Interviewer: The starting design is a 72-residue minibinder: SGESPSARRARIERQSRLFQRRVRRLKEAHAAGDTAERDRLFRKRLRKMRRGRFAPYFIRQFIAAHARLRAQ

Its target is ribosome hibernation promoting factor from Myxococcia, or a domain of it: MEDVMGIAITFRHLSPSDALKGYVHEKLERVQKYLRHPLDAHVTLFTEKHLHVAEVSLASEGRHYQARHDSEDMYKSIDLMIDKVEHQISRHHDASTRNKKGGENLRATPVAAESDDAD

In silico complex, binder last:
């Protein structure tokens, strides 16, 4: 109970929606599974011309992550924004692990490959 | 899980509509002075929301709405 996410959602240039709030919370619960400590996130959802924009500023474990995506559909923008945050968290864990092991910096970034061997 | 993005959106929007209707029903019973019915509806619908695996946001907001009514 004491270990819960802190989520604030701001709507700009569109009406607040319980559906969108519920969706953001559900997606951030998935992000939380990659983190050992409760995250804090500020999400801003807005429209700009014909685009639906989702932005997040997320803090956890002494790190800060930011992502933004726009598209024709707010749910799609949220999905892709969250995917970007998950990718950033994954890359940070790889870098942090290498730093703790005394600086072995052999994590290659081949043109076609994503890092999957560092688990 | 195996839920497509469009199915997930439809589920969340349906859950939002049900949540809103259920809060309205609590408020109607409360305004009528029927606190026993208000609390019966709350327990019945909360159980159904948990069984139906509603997104946790709706469950938390439903609990909060009932608590606000009880505090009046």
């Amino acid at each position: 109970m004491e270990d819960v996410m802190g989520i604030a959602i701001t709507f700009r240039h569109l009406s607040p929606s319980d559906a969108l709030k519920g969706y953001v919370h559900e997606k951030l619960e998935r992000v939380q599974k990659y983190l050992r400590h409760p995250l804090d996130a500020h999400v801003t959802l807005f429209t700009e011309k014909h685009l639906h924009v989702a932005e997040v500023s997320l803090a956890s474990e002494g790190r800060h992550y930011q992502a933004r995506h726009d598209s024709e559909d707010m749910y799609k923008s949220i999905d892709l924004m969250i995917d970007k945050v998950e990718h950033q968290i994954s890359r940070h864990h790889d870098a942090s692990t290498r730093n703790k092991k005394g600086g072995e910096n052999l994590r290659a970034t081949p043109v076609a490959a994503e890092s999957d061997d560092a688990d | 899980s195996g839920e497509s993005p469009s199915a997930r959106r439809a589920r969340i929007e349906r859950q939002s509509r049900l949540f809103q209707r259920r809060v309205r029903r609590l408020k109607e019973a409360h305004a009528a002075g029927d606190t026993a019915e208000r609390d019966r509806l709350f327990r019945k619908r909360l159980r159904k929301m948990r069984r139906g695996r509603f997104a946790p946001y709706f469950i938390r907001q439903f609990i909060a709405a009932h608590a606000r009514l009880r505090a009046q």

How does the binder sit?

Designer: Its first helix lies against target A19, Y23 and Y75, with salt bridges from binder R9 to target D73 and binder R11 to target E26. Its third helix meets the target helix between D18 and H25. Every structure, and every gain, loss or tie, is a computed estimate rather than a measurement.

Interviewer: What does R11H do in the first helix?

Designer: The design is predicted to bind more weakly. Arginine pairs with target E26, whereas the shorter, mostly uncharged histidine finds no lasting partner. The start remains the running best.

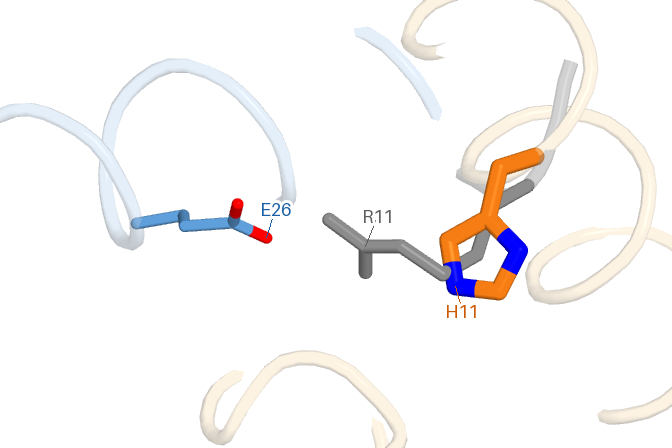
R11H beside target E26, with the old side chain gray, the new one orange and the target blue. The close-ups each come from a single predicted structure, whose polar contacts are dashed; a bond that most other predictions lack is treated as absent in the text.

Interviewer: And R9H, in the same helix?

Designer: It is predicted to bind far more tightly and becomes the running best. Histidine gives up the salt bridge to target D73 but still rests against Y75, adding packing against Y23 and hydrogen bonds to Y23 and D79. A compact polar ring probably suits these target tyrosines better than a long charged chain. Binder E3 also no longer sits near the like charge of target E26.

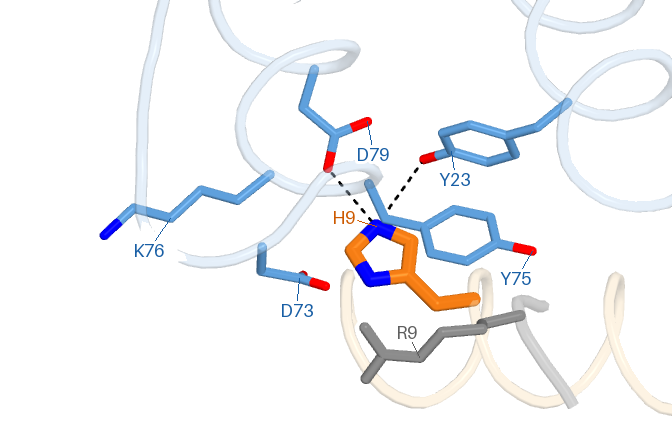
R9H with target Y23, D73, Y75 and D79.

Interviewer: What about F58Q, in the third helix?

Designer: That design is predicted to bind far more weakly. Phenylalanine lies against target D18, and with glutamine the binder cannot be placed reliably. The broad ring may supply support that a flexible amide cannot.

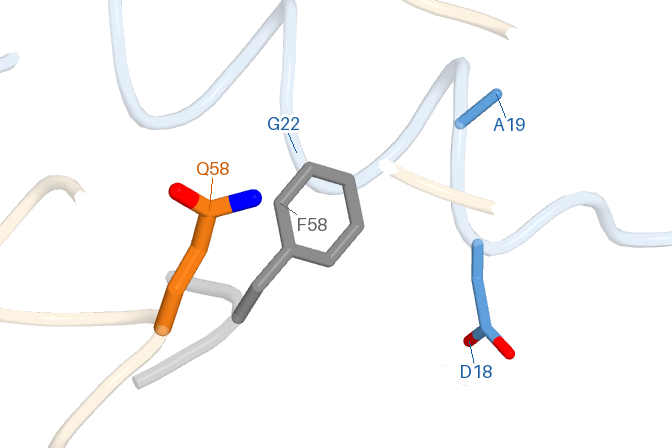
F58Q laid onto the earlier pose, with target D18, A19 and G22.

Interviewer: How does I12M fare in the first helix?

Designer: It is predicted to bind much more weakly. Methionine keeps isoleucine's contacts with target A19 and Y23 and adds G22 and Y75. However, the binder shifts, and its H9 loses both hydrogen bonds and its packing against target Y23. Those losses probably outweigh the added contact.

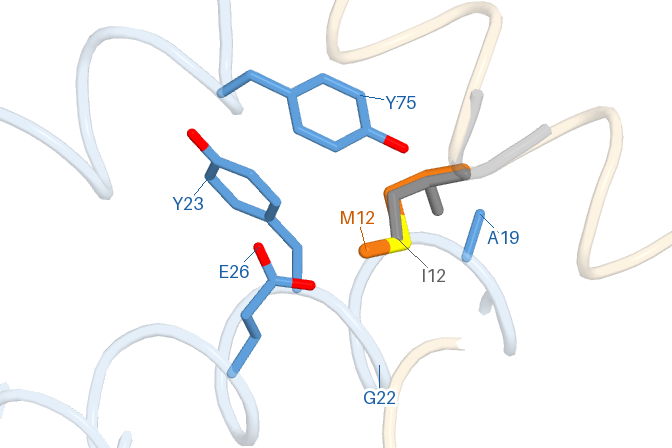
I12M with the old binder laid onto the new pose, near target A19, G22, Y23 and Y75.

Interviewer: What about S1D, at the binder's tip?

Designer: Predicted binding is about the same. Neither serine nor aspartate holds on to the target from this loop, and the change is not kept.

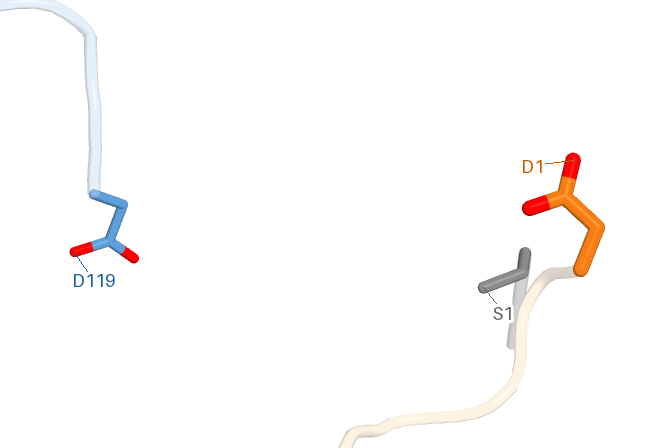
S1D with target D119.

Interviewer: And R8A, in the first helix?

Designer: This design is predicted to bind more tightly, so the running best now carries R8A+R9H. Arginine leans on target Y23 but brings its positive charge near target K27. Alanine only grazes Y23, so relief from repulsion plausibly outweighs the lost packing. Elsewhere, binder Y57 regains a hydrogen bond to target D18, while binder E3 returns near target E26.

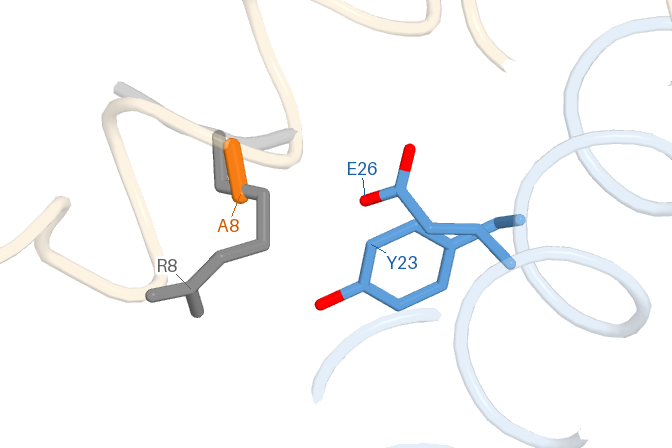
R8A with target Y23 and E26.

Interviewer: What happens with H9N?

Designer: The binder is predicted to bind far more weakly. Asparagine still touches target Y75 but loses histidine's contacts with Y23 and D79, and binder S16 loses its hydrogen bond to the backbone of target A19. Polarity alone apparently cannot replace the ring.

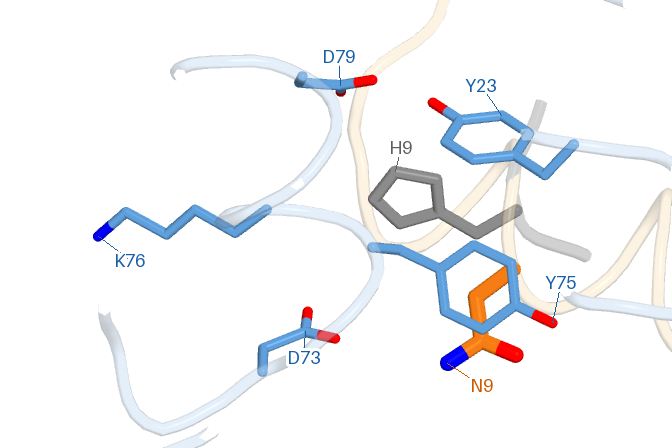
H9N with target Y23, Y75 and D79.

Interviewer: And E13Q, a turn further along?

Designer: Predicted binding hardly moves, and glutamate stays. Glutamine loses the hydrogen bond to target Y75 but still packs against it, suggesting that this bond adds little.

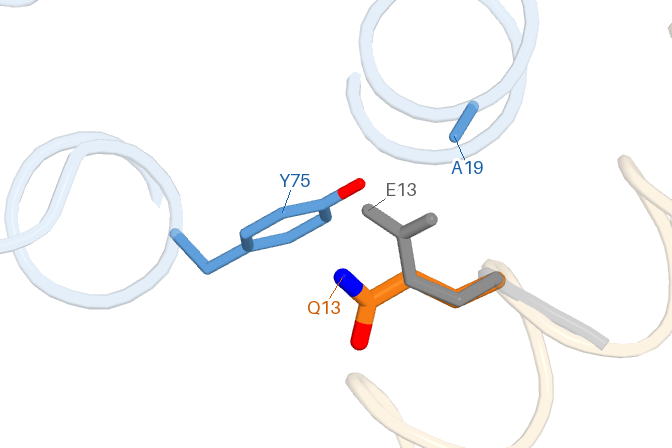
E13Q with target A19 and Y75.

Interviewer: What does R11K do?

Designer: With lysine, the design is predicted to bind much more weakly. The positive charge remains, yet the salt bridge to target E26 disappears, and binder I12 trades target A19 for G22 and Y75. Arginine's longer reach and forked tip probably matter beyond its charge.

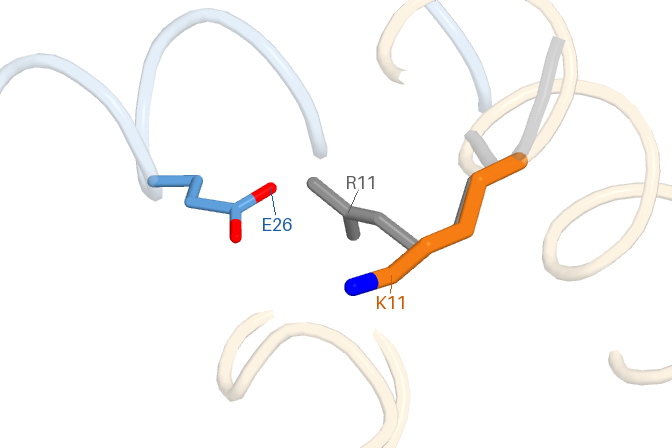
R11K with target E26.

Interviewer: How about R11L?

Designer: It too is predicted to bind far more weakly. Nonpolar leucine cannot pair with target E26 and settles on nothing else. The binder shifts, its I12 leaving target A19 and its P56 leaving target E29, which suggests that the salt bridge helps position both helices.

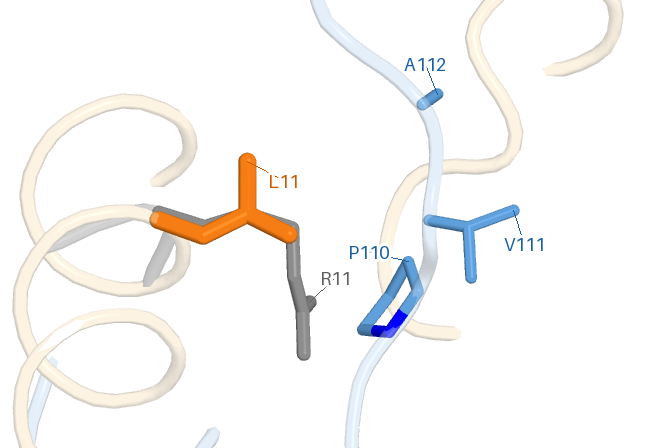
R11L with the old binder laid onto the new pose, showing target P110, V111 and A112.

Interviewer: What does I12M do on the current running best?

Designer: Here it is predicted to bind about as tightly, and isoleucine stays. Methionine extends the packing from target A19 and Y23 to G22, E26 and Y75, while binder H9 keeps its partners. The two methionine designs differ only by R8A, so tolerance at one position appears to depend on its neighbor.

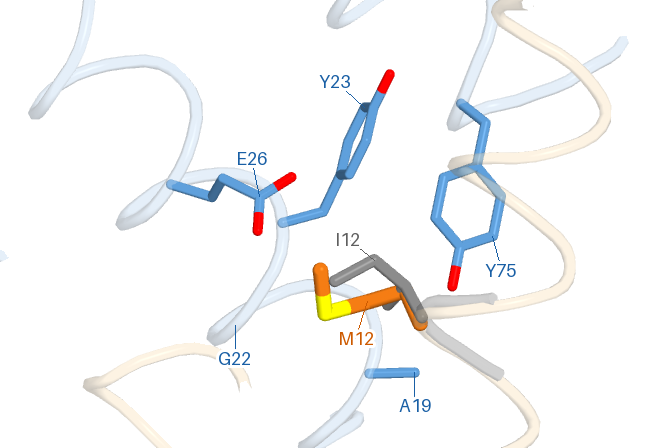
I12M with target A19, G22, Y23, E26 and Y75.

Interviewer: And H9R, restoring the starting residue?

Designer: The reversal is predicted to bind far more weakly. Arginine recovers the salt bridge to target D73 and keeps Y75, but forfeits Y23 and D79. Binder S16 also loses its bond to the target backbone. Again, the salt bridge seems a poor trade for histidine's contacts.

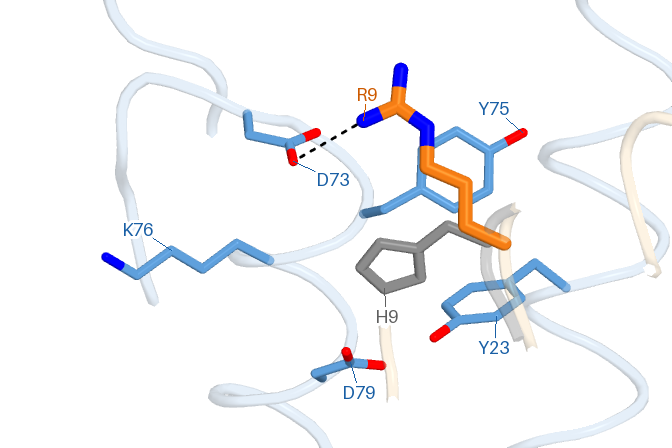
H9R with target Y23, D73, Y75 and D79.

Interviewer: What about Y57N, in the third helix?

Designer: That design is predicted to bind much more weakly. Tyrosine lies along target K21, G22 and H25 and hydrogen-bonds to D18. Asparagine touches only H25, probably being too small to span this stretch of helix.

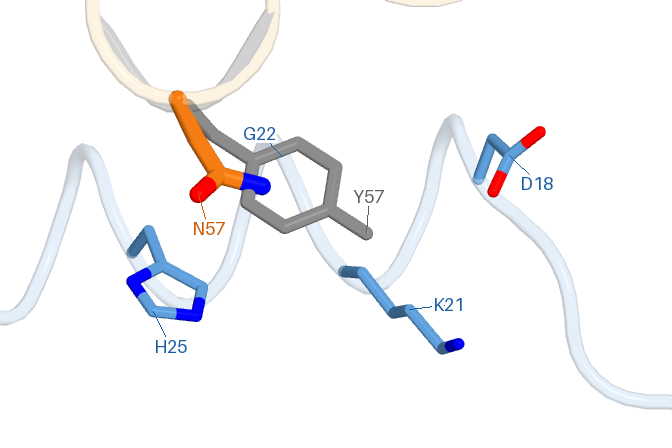
Y57N with target D18, K21, G22 and H25.

Interviewer: How does I12V fare?

Designer: Predicted binding is essentially unchanged, so the running best stands. Valine covers target A19 and Y23 as isoleucine does, so a smaller branched side chain seems sufficient.

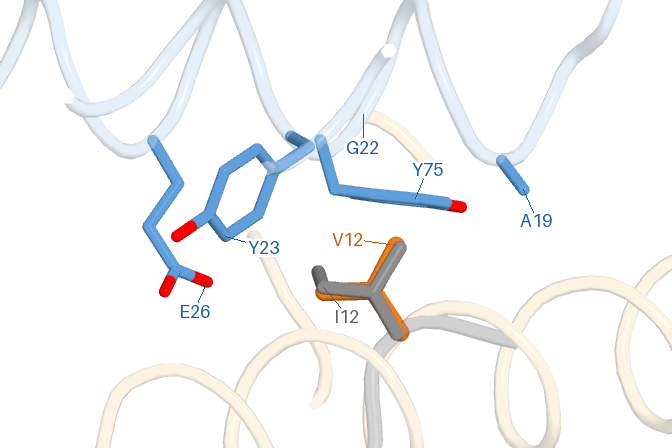
I12V with target A19 and Y23.

Interviewer: And Y57K?

Designer: It is predicted to bind far more weakly. No dependable arrangement of the complex emerges, so lysine's contacts are unknown. Presumably a flexible chain cannot replace the ring lying along the target helix, even with acidic target D18 nearby.

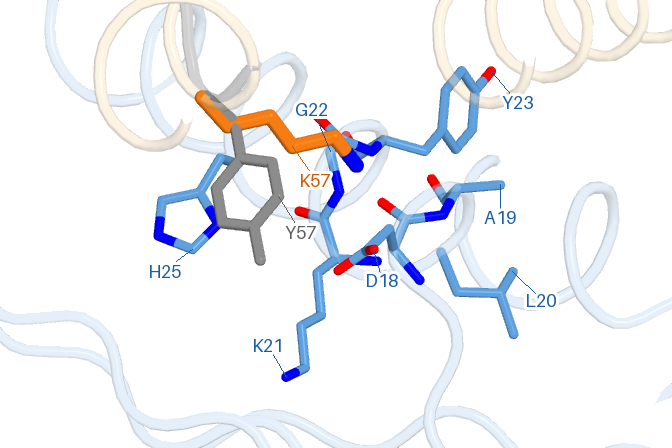
Y57K laid onto the earlier pose, with target D18, K21, G22 and H25.

Interviewer: What happens with H9D?

Designer: With aspartate, the design is predicted to bind much more weakly, and its position on the target is uncertain. The change removes the ring that meets target Y23 and Y75 and may put a repelling negative charge near target D79.

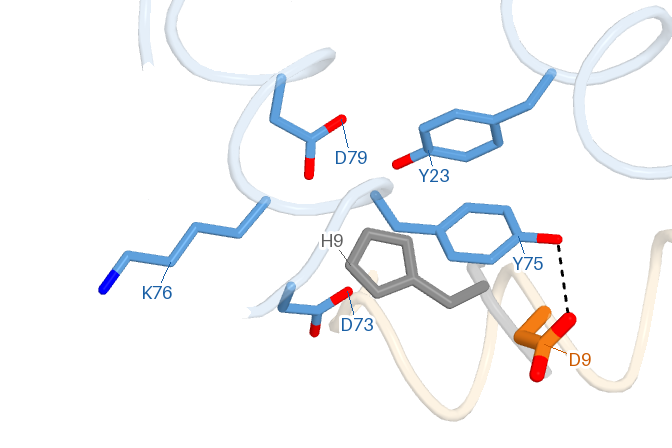
H9D with target Y23, D73, Y75 and D79.

Interviewer: Which design is best overall?

Designer: R8A+R9H, which is predicted to bind far more tightly than the start, with a confidently modelled interface. Its sequence is: SGESPSAAHARIERQSRLFQRRVRRLKEAHAAGDTAERDRLFRKRLRKMRRGRFAPYFIRQFIAAHARLRAQ

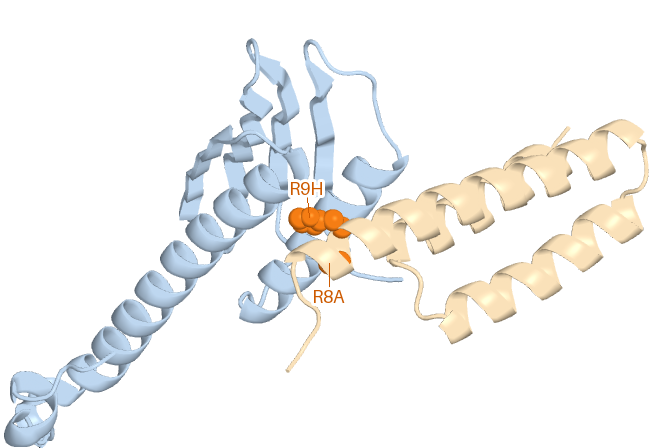
The final complex, with the target pale blue, the binder pale orange and the R8A+R9H side chains as orange spheres.

Interviewer: What does this target want from a binder?

Designer: In the binder's first helix, the predictions favor histidine at 9, against target Y23, Y75 and D79, and arginine at 11, paired with target E26. They favor alanine over arginine at 8, near target K27, and a modest hydrophobic residue at 12, where isoleucine and valine both serve. In the third helix, they favor aromatic rings: tyrosine at 57, along target D18 to H25, and phenylalanine at 58, against D18. Binder positions 1 and 13 tolerate the changes tried.

They argue against replacing those rings with small or flexible polar side chains, treating lysine as equivalent to arginine at 11, or adding contacts at the expense of those made by binder H9.